Researcher: The target is the AP-3 complex subunit sigma: MIKSILIINNHGKPRLIKFYEHYSEEKQQQIIRELFLLVSKRTERSCNFLEIGNNSNIFDKDTKIIYRHYATLFFIFCVDSSESELSIIDLIQTFVESLDKCFENVCELDLIFHIDKVHYILDEMVMGGLVLETNPTIIFSNYEIQNKLEKAENPLLSGLAGVMQTIKPNK

The starting minibinder is: QSNMDRIYYILGSVAKEDLAEYAIKKGYTKEKLEEHVKDQGERFRKRGMSEEALKKQYEIMSEVVEVFEKKLNQ

Predicted complex (target, then binder):
């Protein structure tokens, strides 16, 4: 199962924080700092897999850390031993591709300014630490459908306005 | 829970001027930016963000709107 998903920039500033396990705020800050220290030391030649040392007081021995570095951003997945490292590398690529489809040439400020939508995209892929969807085209299609339902504000035609009002949820 | 309630930390971790300049470059008007802030807050509320965290998110983004107006008048 996936334990957490983080995006951290080259300066250690978080851009996405998602924990699927319950941690205190203090523990979450420790995890973020430790993850940045671990990934920032690595070079282009380094393996994308990090073994948790037996000396770690922050991570369970069962924890695997898989990451990718995309320009100024580290995409970091913390998982248990049940997850395949190669499958998680592919999932990171799927997440980046889905973000790029949604934001067209995605940049760091897109993620910050639209952090609500980044969380939506992530939740289409992973729920409760379980992988739900791995196809970026399906993820993007679901994002667009949900975006239209929330933004049914443009009655261009009477027929469209009528359909939108009929479909528009009353919550 | 800390996942949703920590989102304002991300918004607050970058200079307000950078977010305002981003909005200008993306062609926002003040009214469109205020709508974005409102819609974003409603999406967070639906996903379980506490009212305390929502207040902090609105405070940060209100400063962004003020800086946005200042930059437009330059």
């Amino acid at each position: 199962m996936i334990k957490s998903i983080l995006i951290i920039n080259n300066h250690g500033k978080p851009r996405l924080i998602k924990f699927y396990e319950h941690y205190s705020e203090e523990k979450q800050q420790q995890i973020i700092r430790e993850l940045f220290l671990l990934v920032s030391k690595r070079t282009e030649r380094s393996c994308n897999f990090l073994e948790i040392g037996n000396n770690s007081n922050i991570f369970d021995k069962d924890t695997k850390i898989i990451y990718r570095h995309y320009a100024t951003l580290f995409f970091i997945f913390c998982v248990d031993s049940s997850e395949s490292e190669l499958s998680i590398i592919d999932l990171i690529q799927t997440f980046v591709e889905s973000l790029d489809k949604c934001f067209e040439n995605v940049c760091e400020l897109d993620l910050i300014f639209h952090i609500d939508k980044v969380h939506y995209i992530l939740d289409e892929m992973v729920m409760g630490g379980l992988v739900l969807e791995t196809n970026p085209t399906i993820i993007f299609s679901n994002y667009e459908i949900q975006n239209k339902l929330e933004k049914a504000e443009n009655p261009l035609l009477s027929g469209l306005a009528g359909v939108m009002q009929t479909i528009k949820p009353n919550k | 829970q800390s996942n949703m309630d920590r989102i304002y930390y991300i918004l607050g971790s970058v200079a307000k001027e950078d977010l305002a300049e981003y909005a200008i470059k993306k062609g926002y008007t003040k009214e469109k930016l205020e709508e974005h802030v409102k819609d974003q807050g409603e999406r967070f509320r639906k996903r379980g963000m506490s009212e305390e965290a929502l207040k902090k998110q609105y405070e940060i983004m209100s400063e962004v709107v003020e800086v946005f107006e200042k930059k437009l008048n330059q």

Modeller: Every structure and outcome here comes from computational prediction, not from an assay.

Researcher: Binder V14 rests against target I112, and binder F44 against target D116. Is predicted binding tighter or looser after V14L/F44N?

Modeller: Much looser. L14 still meets I112, but N44 only grazes D116, and binder R6 loses its salt bridge to target E25. Position 44 may need a nonpolar side chain, though V14L could share the blame. The starting design remains the current lead.

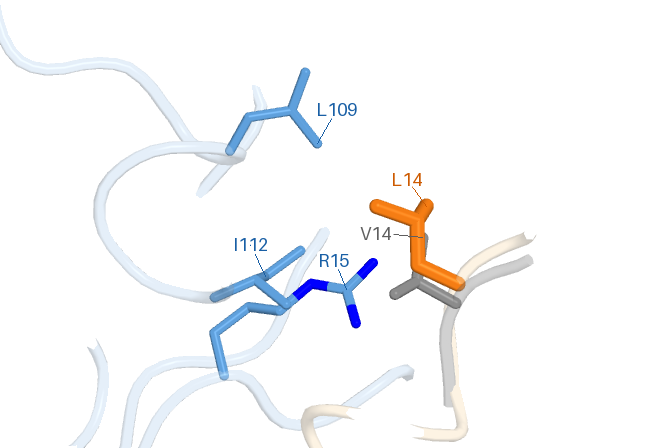
V14L near target R15, L109 and I112, with the old side chain gray, the new one orange and target residues blue. The close-ups each come from a single predicted structure, whose polar contacts are dashed; the text counts only contacts that most of the models share.

Researcher: R6 pairs with target E25, while E35 has no lasting contact. Say what R6N/E35Q does to the modelled interaction.

Modeller: It tightens it, and this mutant becomes the current lead. N6 lies against target I17 and hydrogen-bonds to Q28, while Q35 reaches target L157. Binder M4 and F44 also pick up H119 and I115, respectively. These contacts plausibly outweigh the lost salt bridge, but neither mutation can be credited alone.

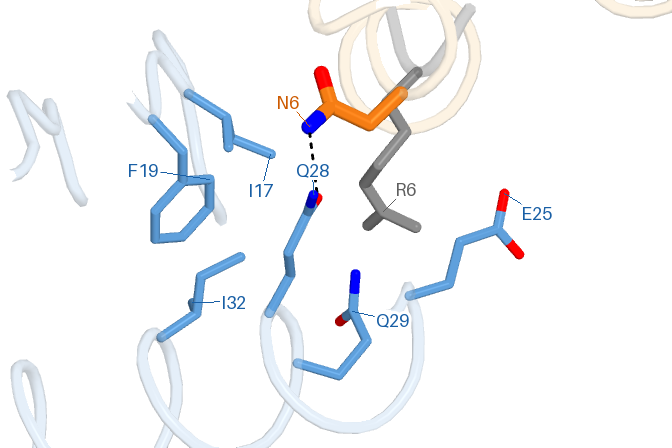
R6N among target I17, E25 and Q28.

Researcher: Y22 covers target L109, D110 and F113 and hydrogen-bonds to D110; A23 also touches F113. Should I expect Y22F/A23K to leave binding intact, or change it?

Modeller: Expect a large change for the worse, with no reliable placement of the binder. Phenylalanine lacks the hydroxyl for that hydrogen bond, and lysine may crowd F113. Either could be responsible.

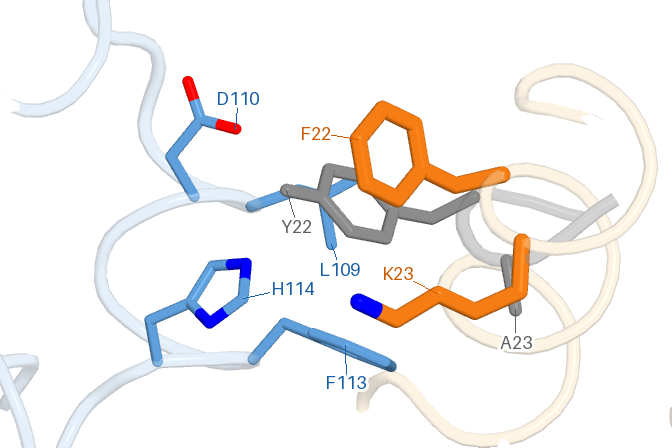
Y22F/A23K, overlaid on the earlier design's pose, beside target L109, D110 and F113.

Researcher: D18 brushes target L109, Y28 leans on F113, and Q40 hydrogen-bonds to D116 and the F113 backbone. What consequence does D18H/Y28T/Q40I have?

Modeller: Predicted binding becomes far weaker, and the binder's position is uncertain. Isoleucine cannot make glutamine's hydrogen bonds, and threonine offers less surface than tyrosine, so the hold around F113 probably suffers.

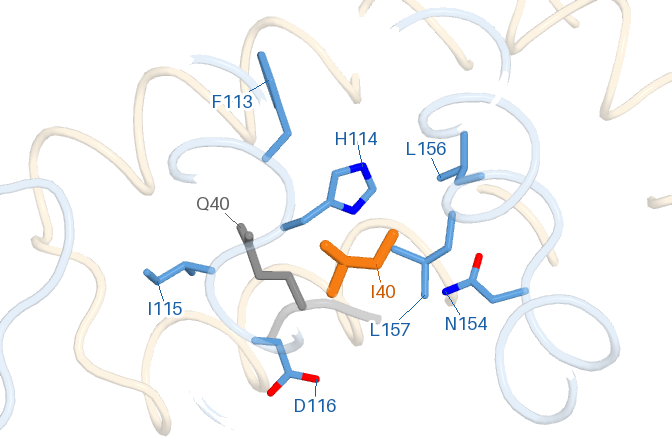
Q40I near target F113, H114 and D116.

Researcher: N3 sits against target F19 and hydrogen-bonds to its backbone, and Y22 bonds to D110. Any binding penalty from N3W/Y22W?

Modeller: Yes, a heavy predicted penalty. W3 lies on target K18 and H119 instead, and W22 keeps the tyrosine's neighbours without its hydrogen bond. Binder M4 and I7 lose H119, and L19 loses F113. Extra bulk seems a poor substitute for those polar links.

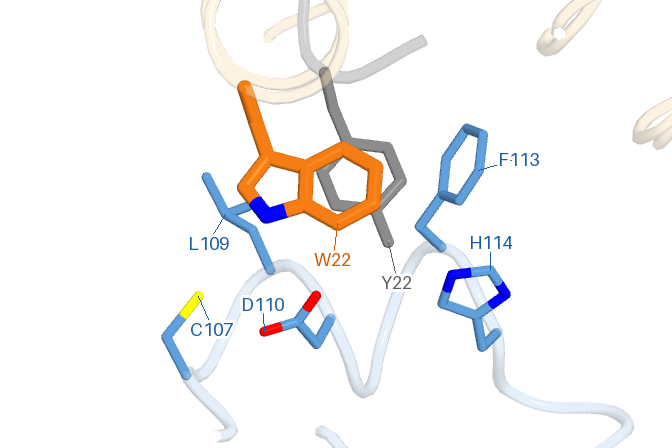
Y22W beside target L109, D110 and F113.

Researcher: Neither K30 nor K70 consistently touches the target. Tighter or looser after K30L/K70E?

Modeller: Neither, really, in the prediction. The replacements also stay clear of the target, which probably explains the tolerance. The current lead stands.

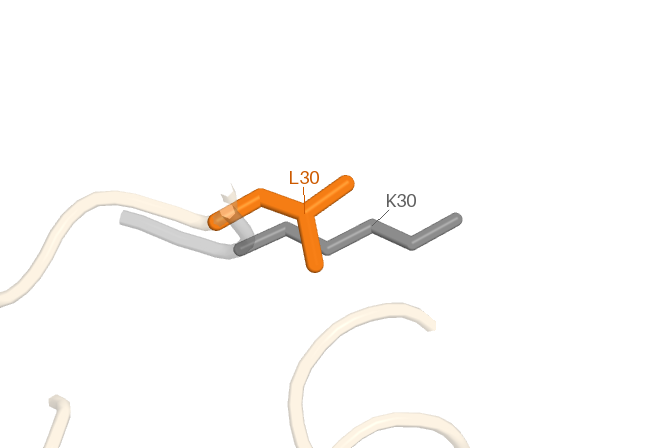
K30L, with no target residue near enough to draw.

Researcher: Y22 hydrogen-bonds to target D110, and Q40 to D116 and the F113 backbone. Say what Y22K/Q40F does to the interaction.

Modeller: It loosens the modelled interaction greatly, leaving no trustworthy arrangement. Lysine might pair with D110 but offers no ring for L109 and F113, while phenylalanine cannot reproduce Q40's bonds.

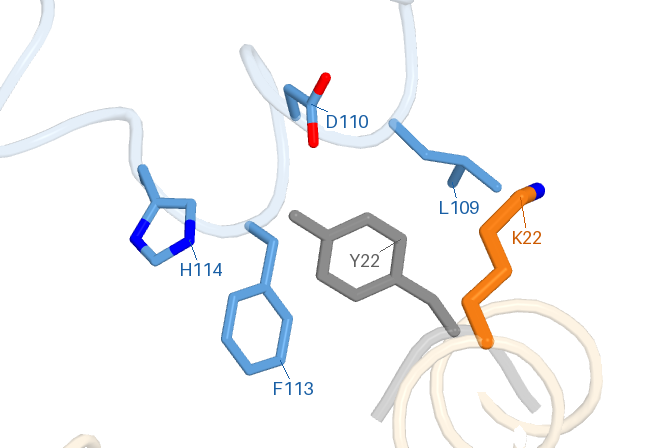
Y22K, overlaid on the earlier design's pose, near target L109, D110 and F113.

Researcher: I7 contacts target I115 and H119. H36 rests on F113 and, like Q40, hydrogen-bonds to its backbone. Should I expect I7M/H36N/Q40M to preserve binding, or change it?

Modeller: Change it, much for the worse, by prediction. M7 keeps both contacts, but N36 disengages and M40 merely rests against D116. The vanished hydrogen bonds from 36 and 40 are the likeliest cause.

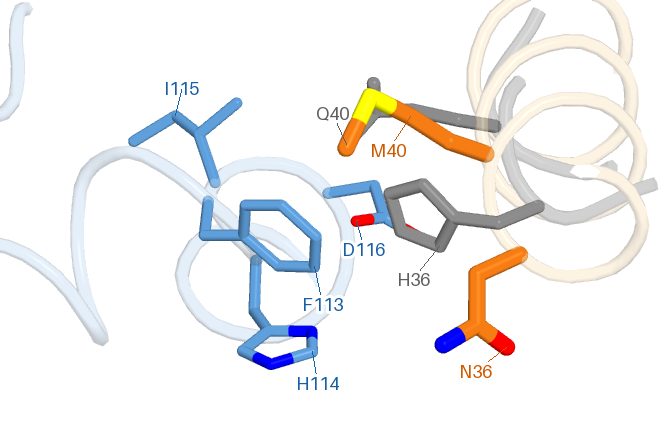
Q40M and H36N alongside target F113, H114 and D116.

Researcher: K32 has no regular partner, and R47 forms a salt bridge with target D123. What follows for binding from K32F/R47K?

Modeller: Predicted binding is essentially unchanged, so the current lead stays. K47 preserves the salt bridge, as its positive charge would suggest. F32 reaches target L157 and binder K26 pairs with D110, while A23 loses F113, with no net benefit.

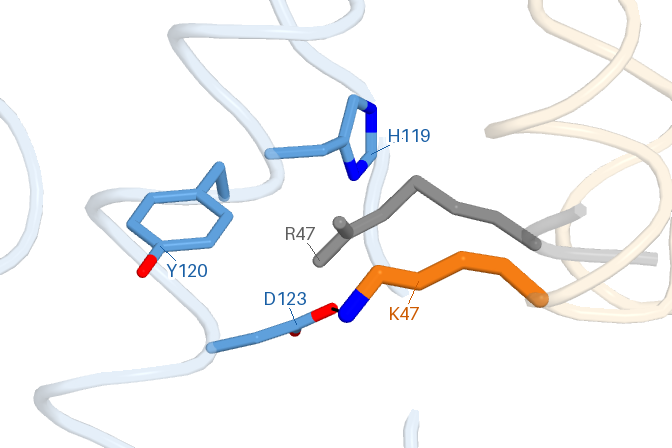
R47K near target H119, Y120 and D123.

Researcher: D18 skims target L109, while Y28 and H36 both contact F113. Any penalty from D18H/Y28R/H36M?

Modeller: Yes, a severe computed penalty, and no dependable bound structure. Two rings beside F113 are gone, along with H36's hydrogen bond to the target backbone. That suggests F113 needs its enclosure, although D18H may contribute.

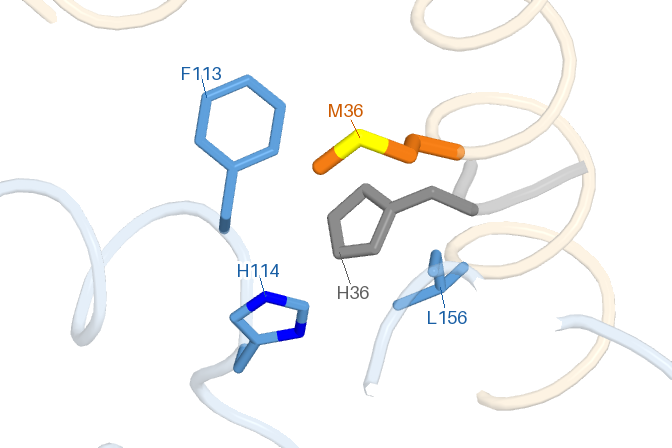
H36M near target F113, H114 and L156.

Researcher: Y9 hydrogen-bonds to target E25, L11 touches I112, and Y22 spans L109, D110 and F113. Tighter or looser after Y9N/L11Y/Y22D?

Modeller: Far looser in the prediction, with the docking unresolved. Aspartate at 22 would remove the ring and put a negative charge beside D110. The shorter N9 and bulkier Y11 may also fit badly.

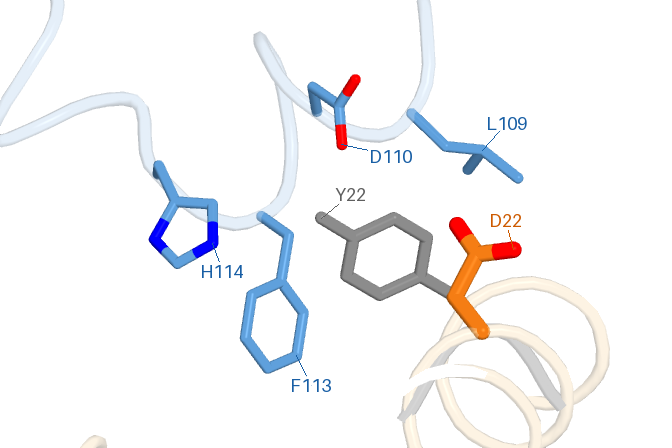
Y22D, overlaid on the earlier design's pose, beside target L109, D110 and F113.

Researcher: K32 is free of the target, and L33 adjoins target F113. Say what K32F/L33I does to the interaction.

Modeller: Nothing notable; the modelled interaction holds, and the current lead is retained. I33 keeps a similar nonpolar contact with F113. F32 finds no stable partner this time, so its earlier contact with L157 looks incidental.

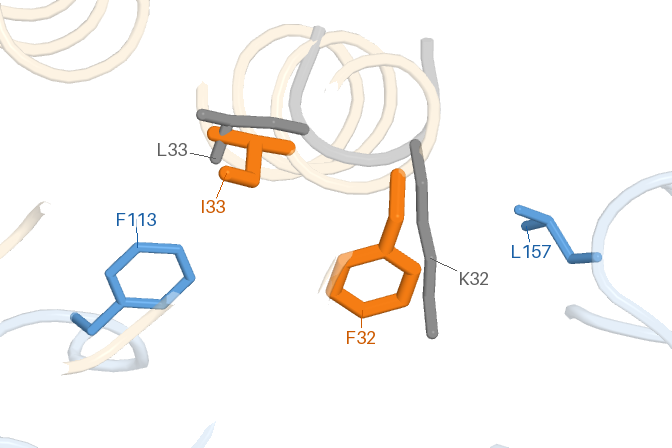
L33I and K32F near target F113 and L157.

Researcher: N3 bonds to the backbone of target F19, Y8 makes no lasting contact, and F44 lies against I115 and D116. Should I expect N3D/Y8P/F44L to leave binding intact, or change it?

Modeller: Change it, for the better, in the prediction, making this the current lead. D3 keeps the backbone bond and settles against target K18, whose positive charge may suit it. L44 stays on D116 and, unlike the earlier asparagine, is nonpolar. Binder K26 pairs with D110, though I7 and I10 shed some contacts. P8 stays off the target, and its role is unexplained; proline usually strains a helix. No single mutation can claim the gain.

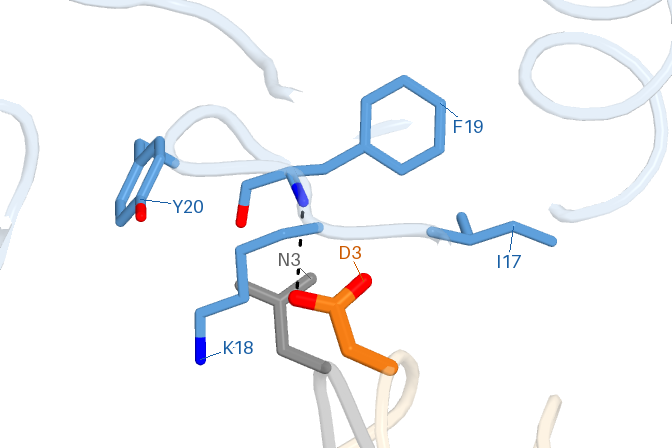
N3D beside target I17, K18 and F19.

Researcher: D18 grazes target L109, R47 bonds to D123 and the H119 backbone, and K55 has no steady partner. What consequence does D18E/R47M/K55E have?

Modeller: None to speak of; predicted binding is unchanged, as is the current lead. E18 remains marginal and E55 unengaged. M47 lies against target H119 and Y120, which may compensate for the lost salt bridge.

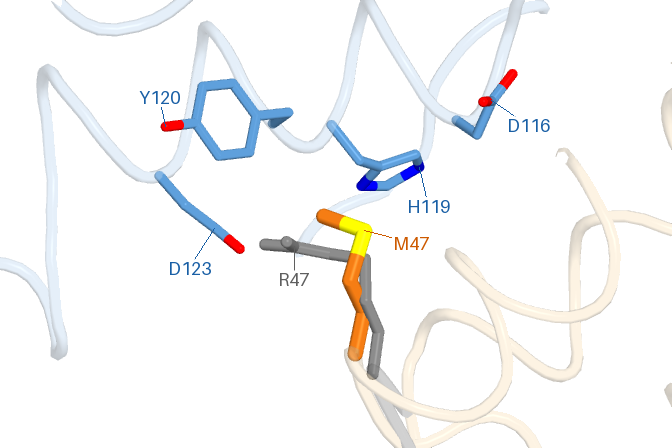
R47M among target H119, Y120 and D123.

Researcher: M4 contacts target H119, D18 skims L109, and Q35 now lacks a regular contact. Any penalty from M4H/D18W/Q35M?

Modeller: Yes, a large predicted one. W18 gains target L109 and M35 gains L157, but H4 leaves H119 and only brushes K18. Binder D3 loses its bond to F19, I7 loses I115, and K26 loses D110. The first helix appears to be unseated.

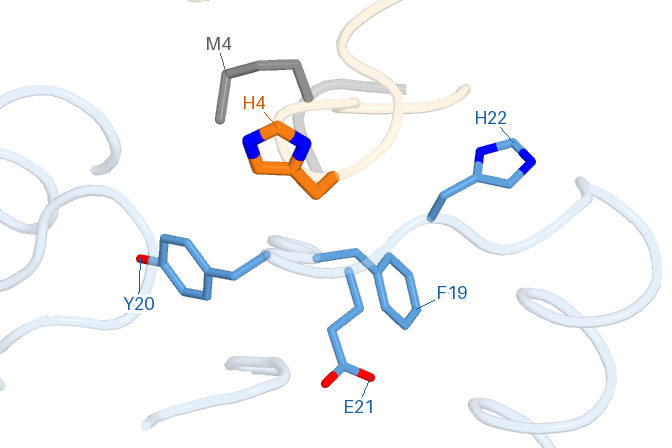
M4H near target F19, Y20 and E21, with the old binder overlaid on the new pose.

Researcher: Which design is best overall?

Modeller: The one carrying R6N/E35Q and N3D/Y8P/F44L, which has a confidently modelled interface and is predicted to bind better than the start: QSDMDNIPYILGSVAKEDLAEYAIKKGYTKEKLEQHVKDQGERLRKRGMSEEALKKQYEIMSEVVEVFEKKLNQ

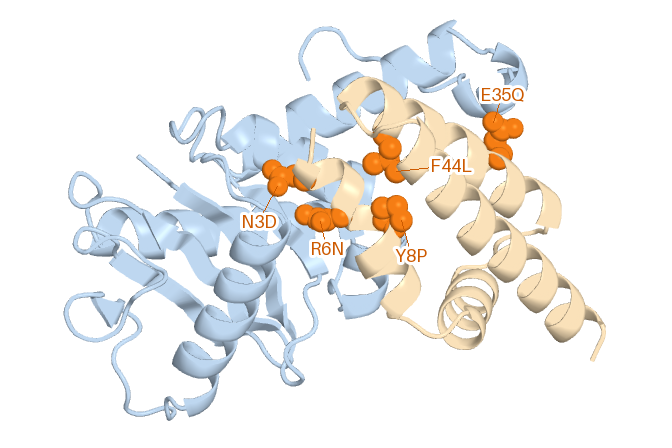
The final complex, with the target pale blue, the binder pale orange and side chains that differ from the start as orange spheres.

Researcher: What does this target want from a binder?

Modeller: The predictions favor enclosing target F113 with binder Y22, A23, Y28, H36 and an aliphatic residue at 33. They also favor hydrogen bonds from Y22 to D110, from H36 and Q40 to the F113 backbone, and from Q40 to D116, with R43 bridging to D116 and E150.

Along the first helix, they favor small polar residues at 3 and 6, bonding to target F19 and Q28, and nonpolar ones at 4, 7, 10 and 14. Elsewhere, 44 seems best kept nonpolar, 47 accepts arginine, lysine or methionine, and 30, 32, 55 and 70 tolerate the changes tried.

Avoid replacing Y22, Y28, H36 or Q40, or trading hydrogen bonds for bulk. Every mutant altering those four is predicted to bind far worse, although each carries more than one mutation.